Substitutions in a minibinder against a bacterial DUF4268 protein

The target was a bacterial protein containing a DUF4268 domain.

Target sequence: MSAKQEPPKKGKSLAKLEPVDLRAYWEIEDRDFTPWLAQEENLNELARAIGLDSLELVGIEQAVGDFRADIVASDADDNVVVIENQLEQTDHEHLGKLITYASARKATIVVWISRDLGNEHRQALDWLNHMVRGEVGFFGLEIELWKIGDSDAAPKFNVVVQPTDFEFPTTRISSRSRSSAGKVDHP

Starting binder, 69 residues: DFKEELKKLIKKFIALARENIKDPETREELRELKADVEAFRKEIANSGDKVIKLLPAILYKQIKKILSQ

A model of the two together, with the target as the first chain:
């Protein structure tokens, strides 16, 4: 019996989560964070955070129409999921990219992962989710790193914006009825 | 009503950006949309709602960026 570990014992005090600077693990976003997220295990952690069964990588820095996204993935129903990473405070330029990604024929889920999703951008994503409900879903996430004592850092995806009563686009893609019935003129 | 007008502008942008944005007809429609967005921004200039001002500004900038390419 040589393995002494420091787990909490029954009736002992709880450990404290300690924040870890994202730059300690991901110094450069496109070199470090994006490839890390694209790994199967990490992409599926993201899937669980946003309520999808799974995500399968299509590619990094992939074309979406005439534009390029940090990560393109597909869900279990072959819906296109576009992921844009910004390991800093959100900005208007990236929000413009997200609106453009909503235009891709099969990009029905758009995910914005940041260190800090500003209040105006949260509200803007909420409005977008309302305006294009049933066509595209926008998720806003904050990524954090935490540790306990000398543990390795653990990533946590915090969903701070999601579609309000979002039905995942699988129904929409399989039926095509939404694309033909998407005109605004109906009473 | 400002929300409904903004919704129309956003949906039109999405529809046009799905087309071939190098196509001259599509680019002309994007120029028209840019003007419509600018007119809408003047309509809502005195609104206290930050999002009603933010989204059209971002949309305008994105259209301008596409047209500059």
């Amino acid at each position: 019996m040589s393995a002494k570990q420091e787990p909490p014992k029954k009736g002992k005090s709880l450990a404290k989560l300690e924040p870890v600077d994202l730059r300690a693990y991901w110094e450069i976003e496109d070199r470090d964070f994006t490839p890390w997220l694209a790994q199967e295990e990490n992409l599926n952690e993201l899937a669980r955070a946003i309520g999808l069964d799974s995500l399968e990588l299509v590619g990094i820095e992939q074309a979406v129409g005439d534009f390029r996204a940090d990560i393109v993935a597909s869900d279990a129903d072959d819906n296109v999921v576009v992921i844009e990473n910004q390991l800093e405070q959100t900005d208007h330029e990236h929000l413009g990219k997200l609106i453009t990604y909503a235009s891709a024929r099969k990009a029905t889920i758009v995910v914005w992962i940041s260190r800090d999703l500003g209040n105006e951008h949260r509200q803007a994503l909420d409005w977008l989710n309302h305006m294009v409900r049933g066509e595209v879903g926008f998720f806003g996430l904050e990524i954090e790193l935490w540790k306990i004592g000398d543990s390795d850092a653990a990533p946590k995806f915090n969903v701070v914006v999601q579609p309000t009563d979002f039905e995942f686009p699988t129904t929409r893609i399989s039926s095509r009825s939404r694309s033909s019935a998407g005109k605004v003129d109906h009473p | 009503d400002f929300k409904e007008e903004l919704k129309k502008l956003i949906k039109k942008f999405i529809a046009l950006a799905r087309e071939n944005i190098k196509d001259p007809e599509t680019r002309e429609e994007l120029r028209e949309l840019k003007a419509d967005v600018e007119a809408f921004r003047k309509e809502i200039a005195n609104s206290g709602d930050k999002v009603i001002k933010l989204l059209p500004a971002i949309l305008y900038k994105q259209i301008k960026k596409i047209l500059s390419q």

The site lay mainly on two helical stretches of the target, H92 to S103 and E120 to V132, bordered by strand and loop residues such as F67 and E135. The binder faced it with helices 1 and 3. All structures and effects came from computation, not from experiment. Each round modified the incumbent, the best design up to that point.

Round 1. V51A shortened a helix 3 valine that lay against target Q123, A124 and W127. The resulting interface was predicted to be less stable than the incumbent's. A51 reached only W127, which suggested that valine's two methyl groups were needed to cover this patch.

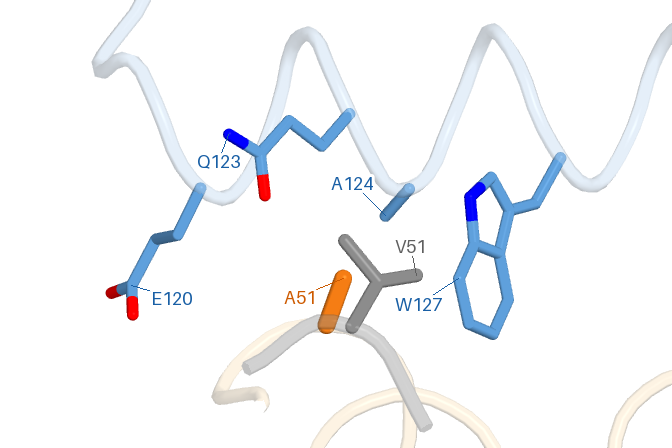
V51A beside target Q123, A124 and W127, with the old side chain gray, the new one orange and target residues blue. Throughout, dashed lines are the polar contacts of just the one model drawn; a bond that most other predictions lack is treated as absent in the text.

Round 2. R18I replaced a helix 1 arginine that rested on target S103. The variant likely ranked far below the incumbent as a binder. It could not be placed reliably on the target. A branched hydrocarbon may have been a poor substitute for a long, flexible, polar side chain beside the target's serine.

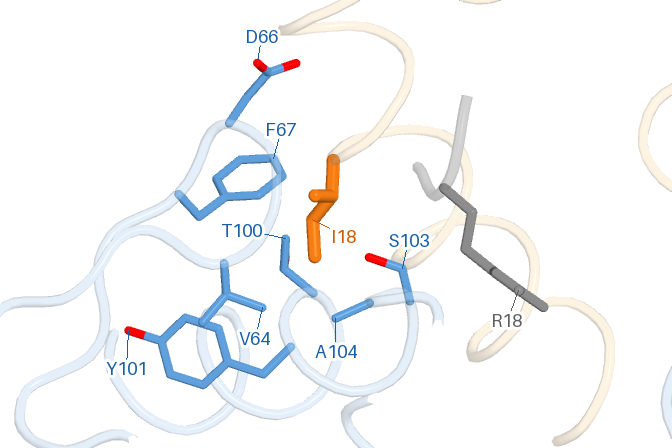
R18I laid onto the earlier design's pose, near target T100, S103 and A104.

Round 3. I52V and L54F were made together in helix 3, where I52 had touched target W127 and L54 had touched H92 and E120. The pair reduced predicted affinity. V52 made no consistent contact, while F54 kept the leucine's partners and added target A124. Either the shorter reach at 52 or the bulkier ring at 54 could have been responsible.

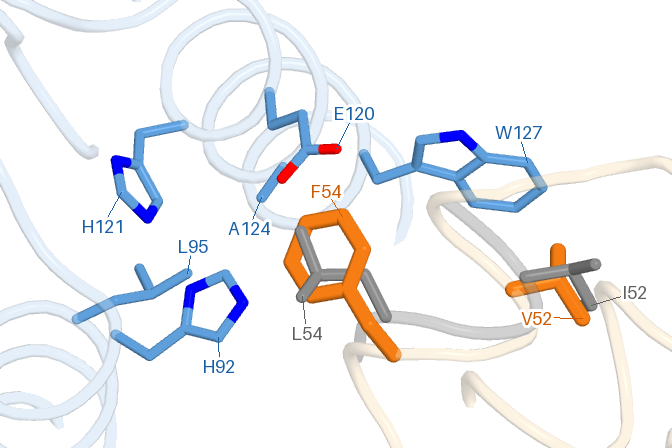
L54F and I52V with target H92, E120, A124 and W127.

Round 4. F13S removed a helix 1 aromatic ring that had packed against target I99. Relative to the incumbent, it greatly weakened the modelled association. No dependable binding arrangement emerged, probably because a small, polar serine could not cover the nonpolar isoleucine.

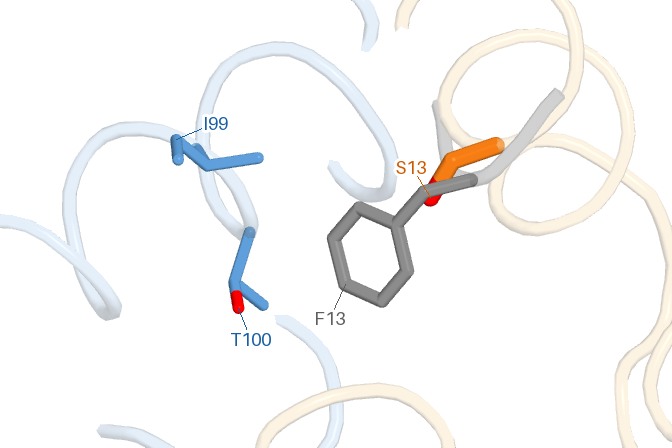
F13S next to target I99 and T100.

Round 5. L55E and K65R both fell in helix 3. L55 had nestled against target A124, W127 and L128, whereas K65 only grazed target E93. The computed interface was far less stable, and the binder's position became uncertain. A carboxylate in a hydrophobic patch seemed a likelier cause than a peripheral exchange of positive residues, though neither was tested alone.

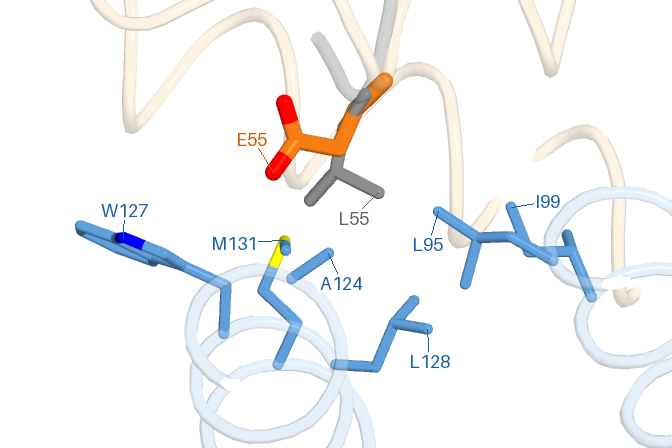
L55E among target A124, W127 and L128.

Round 6. F13P put proline in place of the ring that covered target I99. This binder was expected to rank far below the incumbent. It had no well-defined placement. Like serine, proline presumably left I99 uncovered, and, lacking a backbone NH, it may also have distorted helix 1.

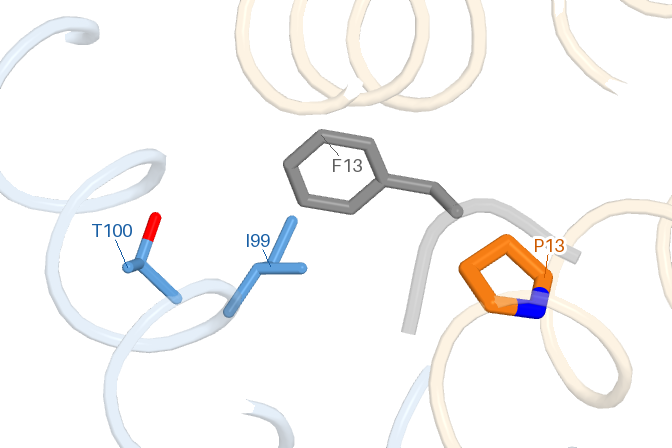
F13P next to target I99 and T100.

Round 7. K11E reversed the charge of a lysine that formed a salt bridge with target E135, and L55K replaced the leucine on target A124, W127 and L128. Together they sharply reduced predicted affinity. No convincing complex was obtained. Repulsion from E135 and burial of a lysine were both plausible costs, and they could not be separated.

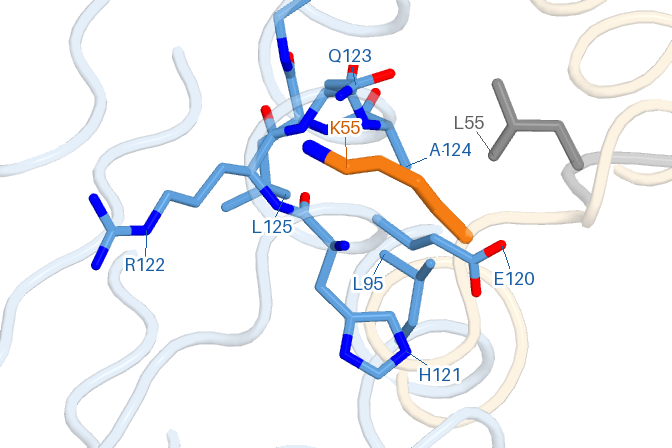
L55K laid onto the earlier design's pose, near target L95 and A124.

Round 8. V51A and L55K altered two residues that shared target A124 and W127 as partners. Compared with the incumbent, the modelled association was much weaker, and the binder again lacked a reliable position. V51A alone had been less damaging, so L55K probably added to the loss, consistent with charge being unwelcome on this nonpolar surface.

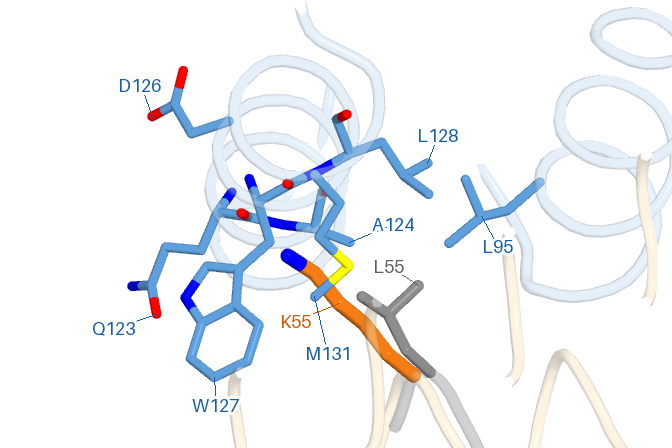
L55K laid onto the earlier design's pose, near target A124, W127 and L128.

Round 9. R18S shortened the arginine that lay on target S103. The interface was predicted to be less stable than the incumbent's. S18 merely brushed target S103 and A104. Serine fared less badly than isoleucine had, suggesting that polarity suited this edge but that arginine's reach also mattered.

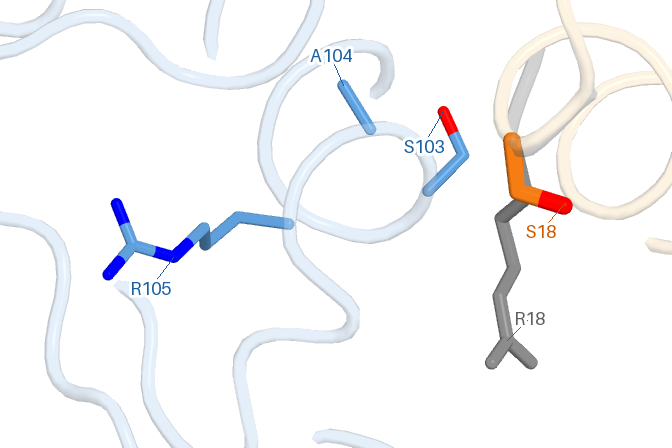
R18S near target S103, A104 and R105.

Round 10. A17L enlarged a helix 1 alanine that scarcely reached target S103. The variant likely ranked far above the incumbent as a binder, and replaced it. L17 packed against target F67 and T100, apparently filling space that alanine had left empty. That gain evidently outweighed the loss of a hydrogen bond from binder Q62 to target T100.

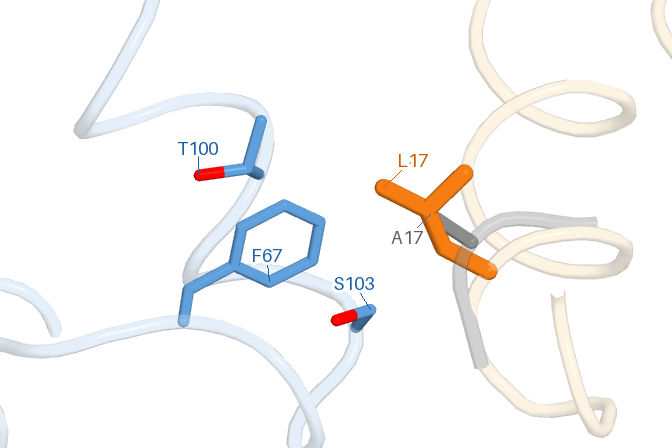
A17L with target F67, T100 and S103.

Round 11. I58S, made on the A17L design, replaced a helix 3 isoleucine that sat on target H92 and L95. The substitution lowered predicted affinity by a large margin. S58 held no lasting contact, the binder shifted, and its R18 lost a hydrogen bond to the backbone of target S103. The isoleucine's nonpolar bulk had probably helped hold the binder in register.

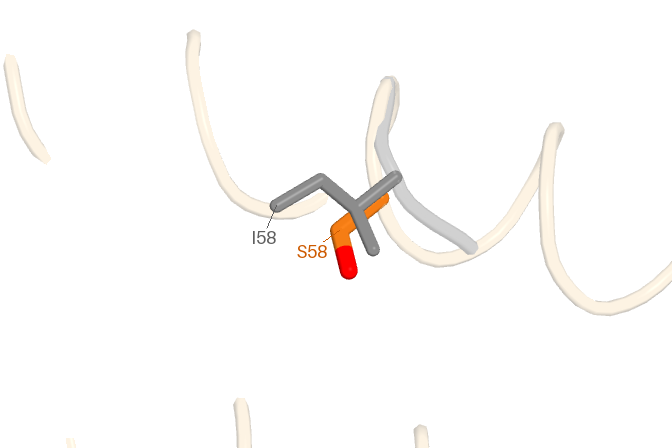
I58S, with the old binder laid onto the new pose and no target residue close enough to be drawn.

Round 12. L54M and I58L exchanged two hydrophobic residues, the first against target H92 and E120, the second against H92 and L95. Relative to the incumbent, they weakened the computed association. Both kept their partners, with M54 adding target H121 and L58 adding G96. Elsewhere, binder Q62 and Q69 gained hydrogen bonds to target T100 and D66, I14 traded target A102 for V132, and R18 lost its hold on S103. These mixed changes did not clearly explain the decline.

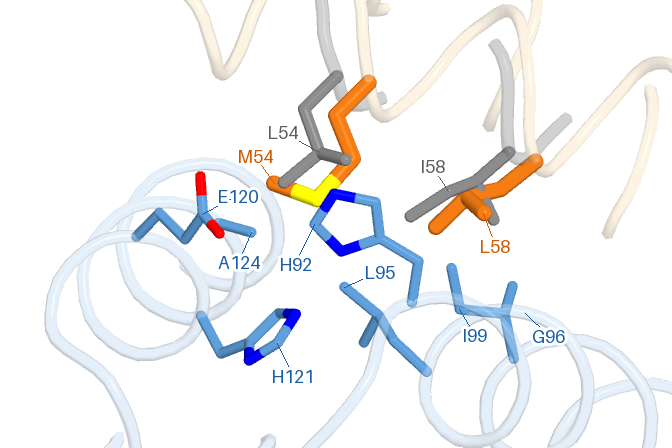
L54M and I58L with target H92, L95, G96, E120 and H121.

Round 13. K3N replaced a lysine near the start of helix 1 that leaned on target W127. The modelled interface was about as stable as before, and the incumbent stayed. N3 hydrogen-bonded to W127 and binder I10 gained contact with that ring, while binder L6 lost target M131 and I52 lost W127. Gains and losses apparently cancelled.

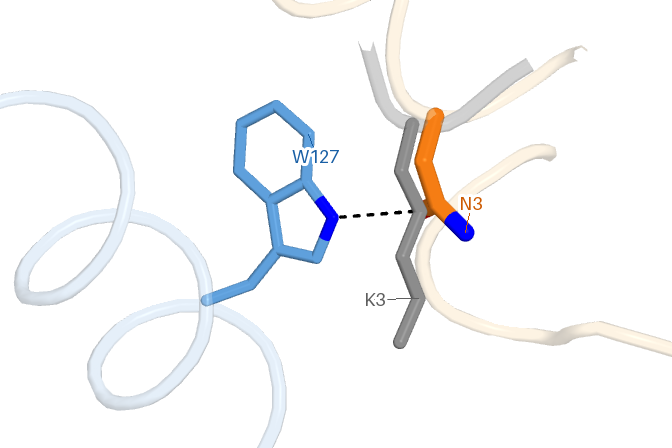
K3N beside target W127.

Round 14. I52K and Q62T changed helix 3 residues that had touched target W127 and target G96 and T100, respectively. The variant was expected to rank far below the incumbent. Its placement on the target was unresolved. A new charge at 52 or a shorter, branched residue at 62, less favorable in a helix, might have been to blame.

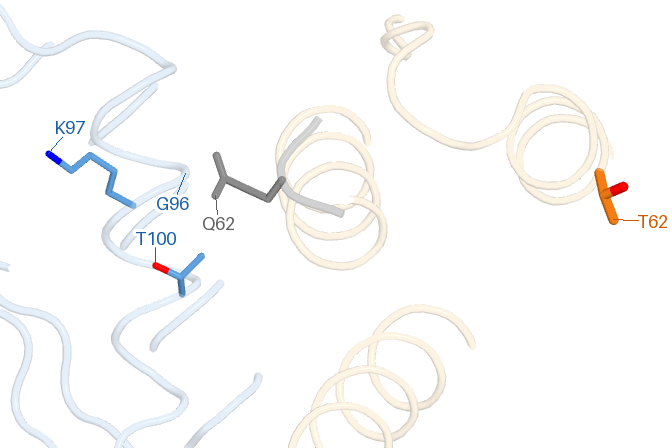
Q62T laid onto the earlier design's pose, near target G96, K97 and T100.

Round 15. K3N was paired with I14W in helix 1, where K3 had touched target W127 and I14 had touched A102 and S103. The pair enhanced predicted affinity, and both substitutions joined A17L in the new incumbent. W14 kept the old contacts, extended to target V132 and V136, and hydrogen-bonded to the backbone of I99. N3 bonded to target W127 and touched M131. Binder Q62 regained its bond to target T100, although R18 lost one to the A102 backbone. Since K3N alone had been neutral, the gain probably came from tryptophan, which offers both a broad ring and an NH donor.

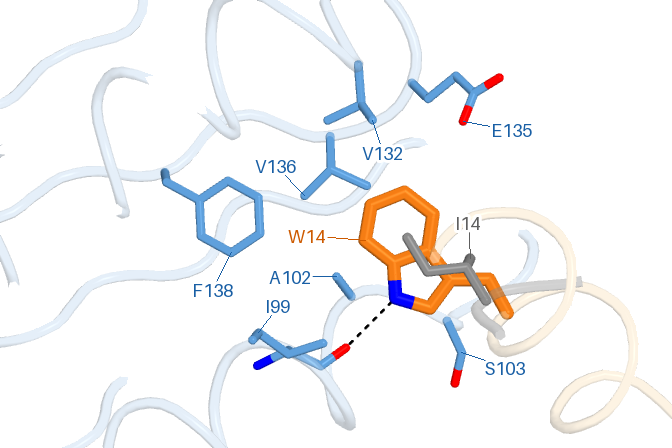
I14W among target I99, A102, S103, V132 and V136.

Round 16. K11Y replaced the lysine that paired with target E135. Relative to the incumbent, it left the predicted association essentially unchanged and was not adopted. Y11 lay against target V132, so ring packing seemed to make up for the lost salt bridge.

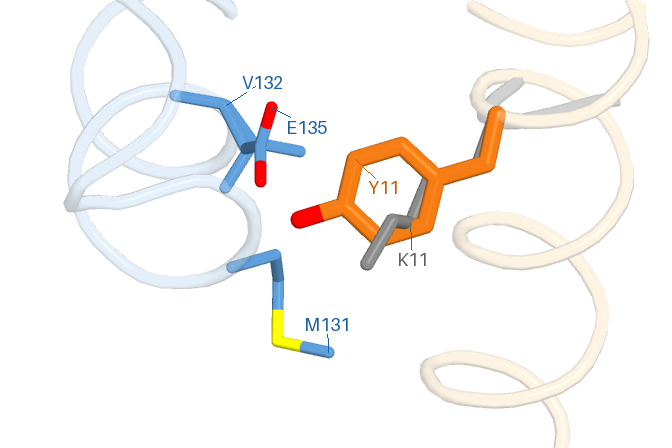
K11Y near target M131, V132 and E135.

The best design overall was that of round 15, carrying K3N, I14W and A17L. It was predicted to bind far better than the starting design, with a confidently modelled interface in which L17 now lay against target T100 and S103.

Final sequence: DFNEELKKLIKKFWALLRENIKDPETREELRELKADVEAFRKEIANSGDKVIKLLPAILYKQIKKILSQ

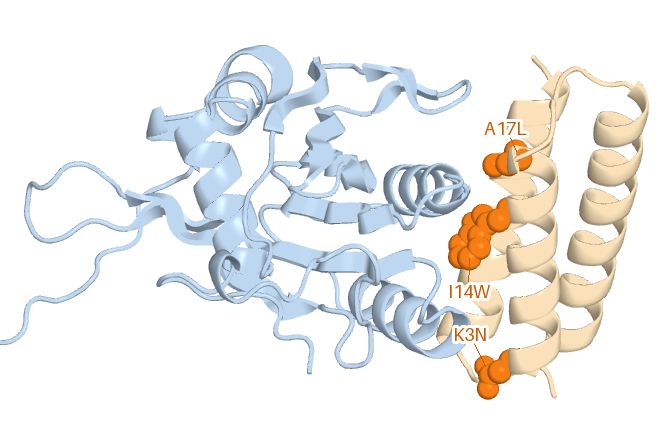
The whole final complex, with the target pale blue, the binder pale orange and side chains that differ from the start as orange spheres.

The predictions favored substantial nonpolar side chains on both binder helices. On helix 1, these were F13 over target I99, leucine at 17 by T100, and tryptophan at 14 reaching V132 and V136 while bonding to the I99 backbone. On helix 3, they were V51 and L55 over target A124 and W127, and I58 on H92 and L95. At the edge, the long, polar R18 was preferred beside target S103, whereas position 3 accepted lysine or asparagine and position 11 lysine or tyrosine.

The predictions argued against shrinking 13, 51 or 58, putting proline at 13, or exchanging R18 for serine or isoleucine. Charge at 55 and changes at 52, 54 and 62 also looked best avoided, although that evidence came only from paired substitutions. Added bulk was favored where a side chain had fallen short of available target surface, as at 17 and probably 14.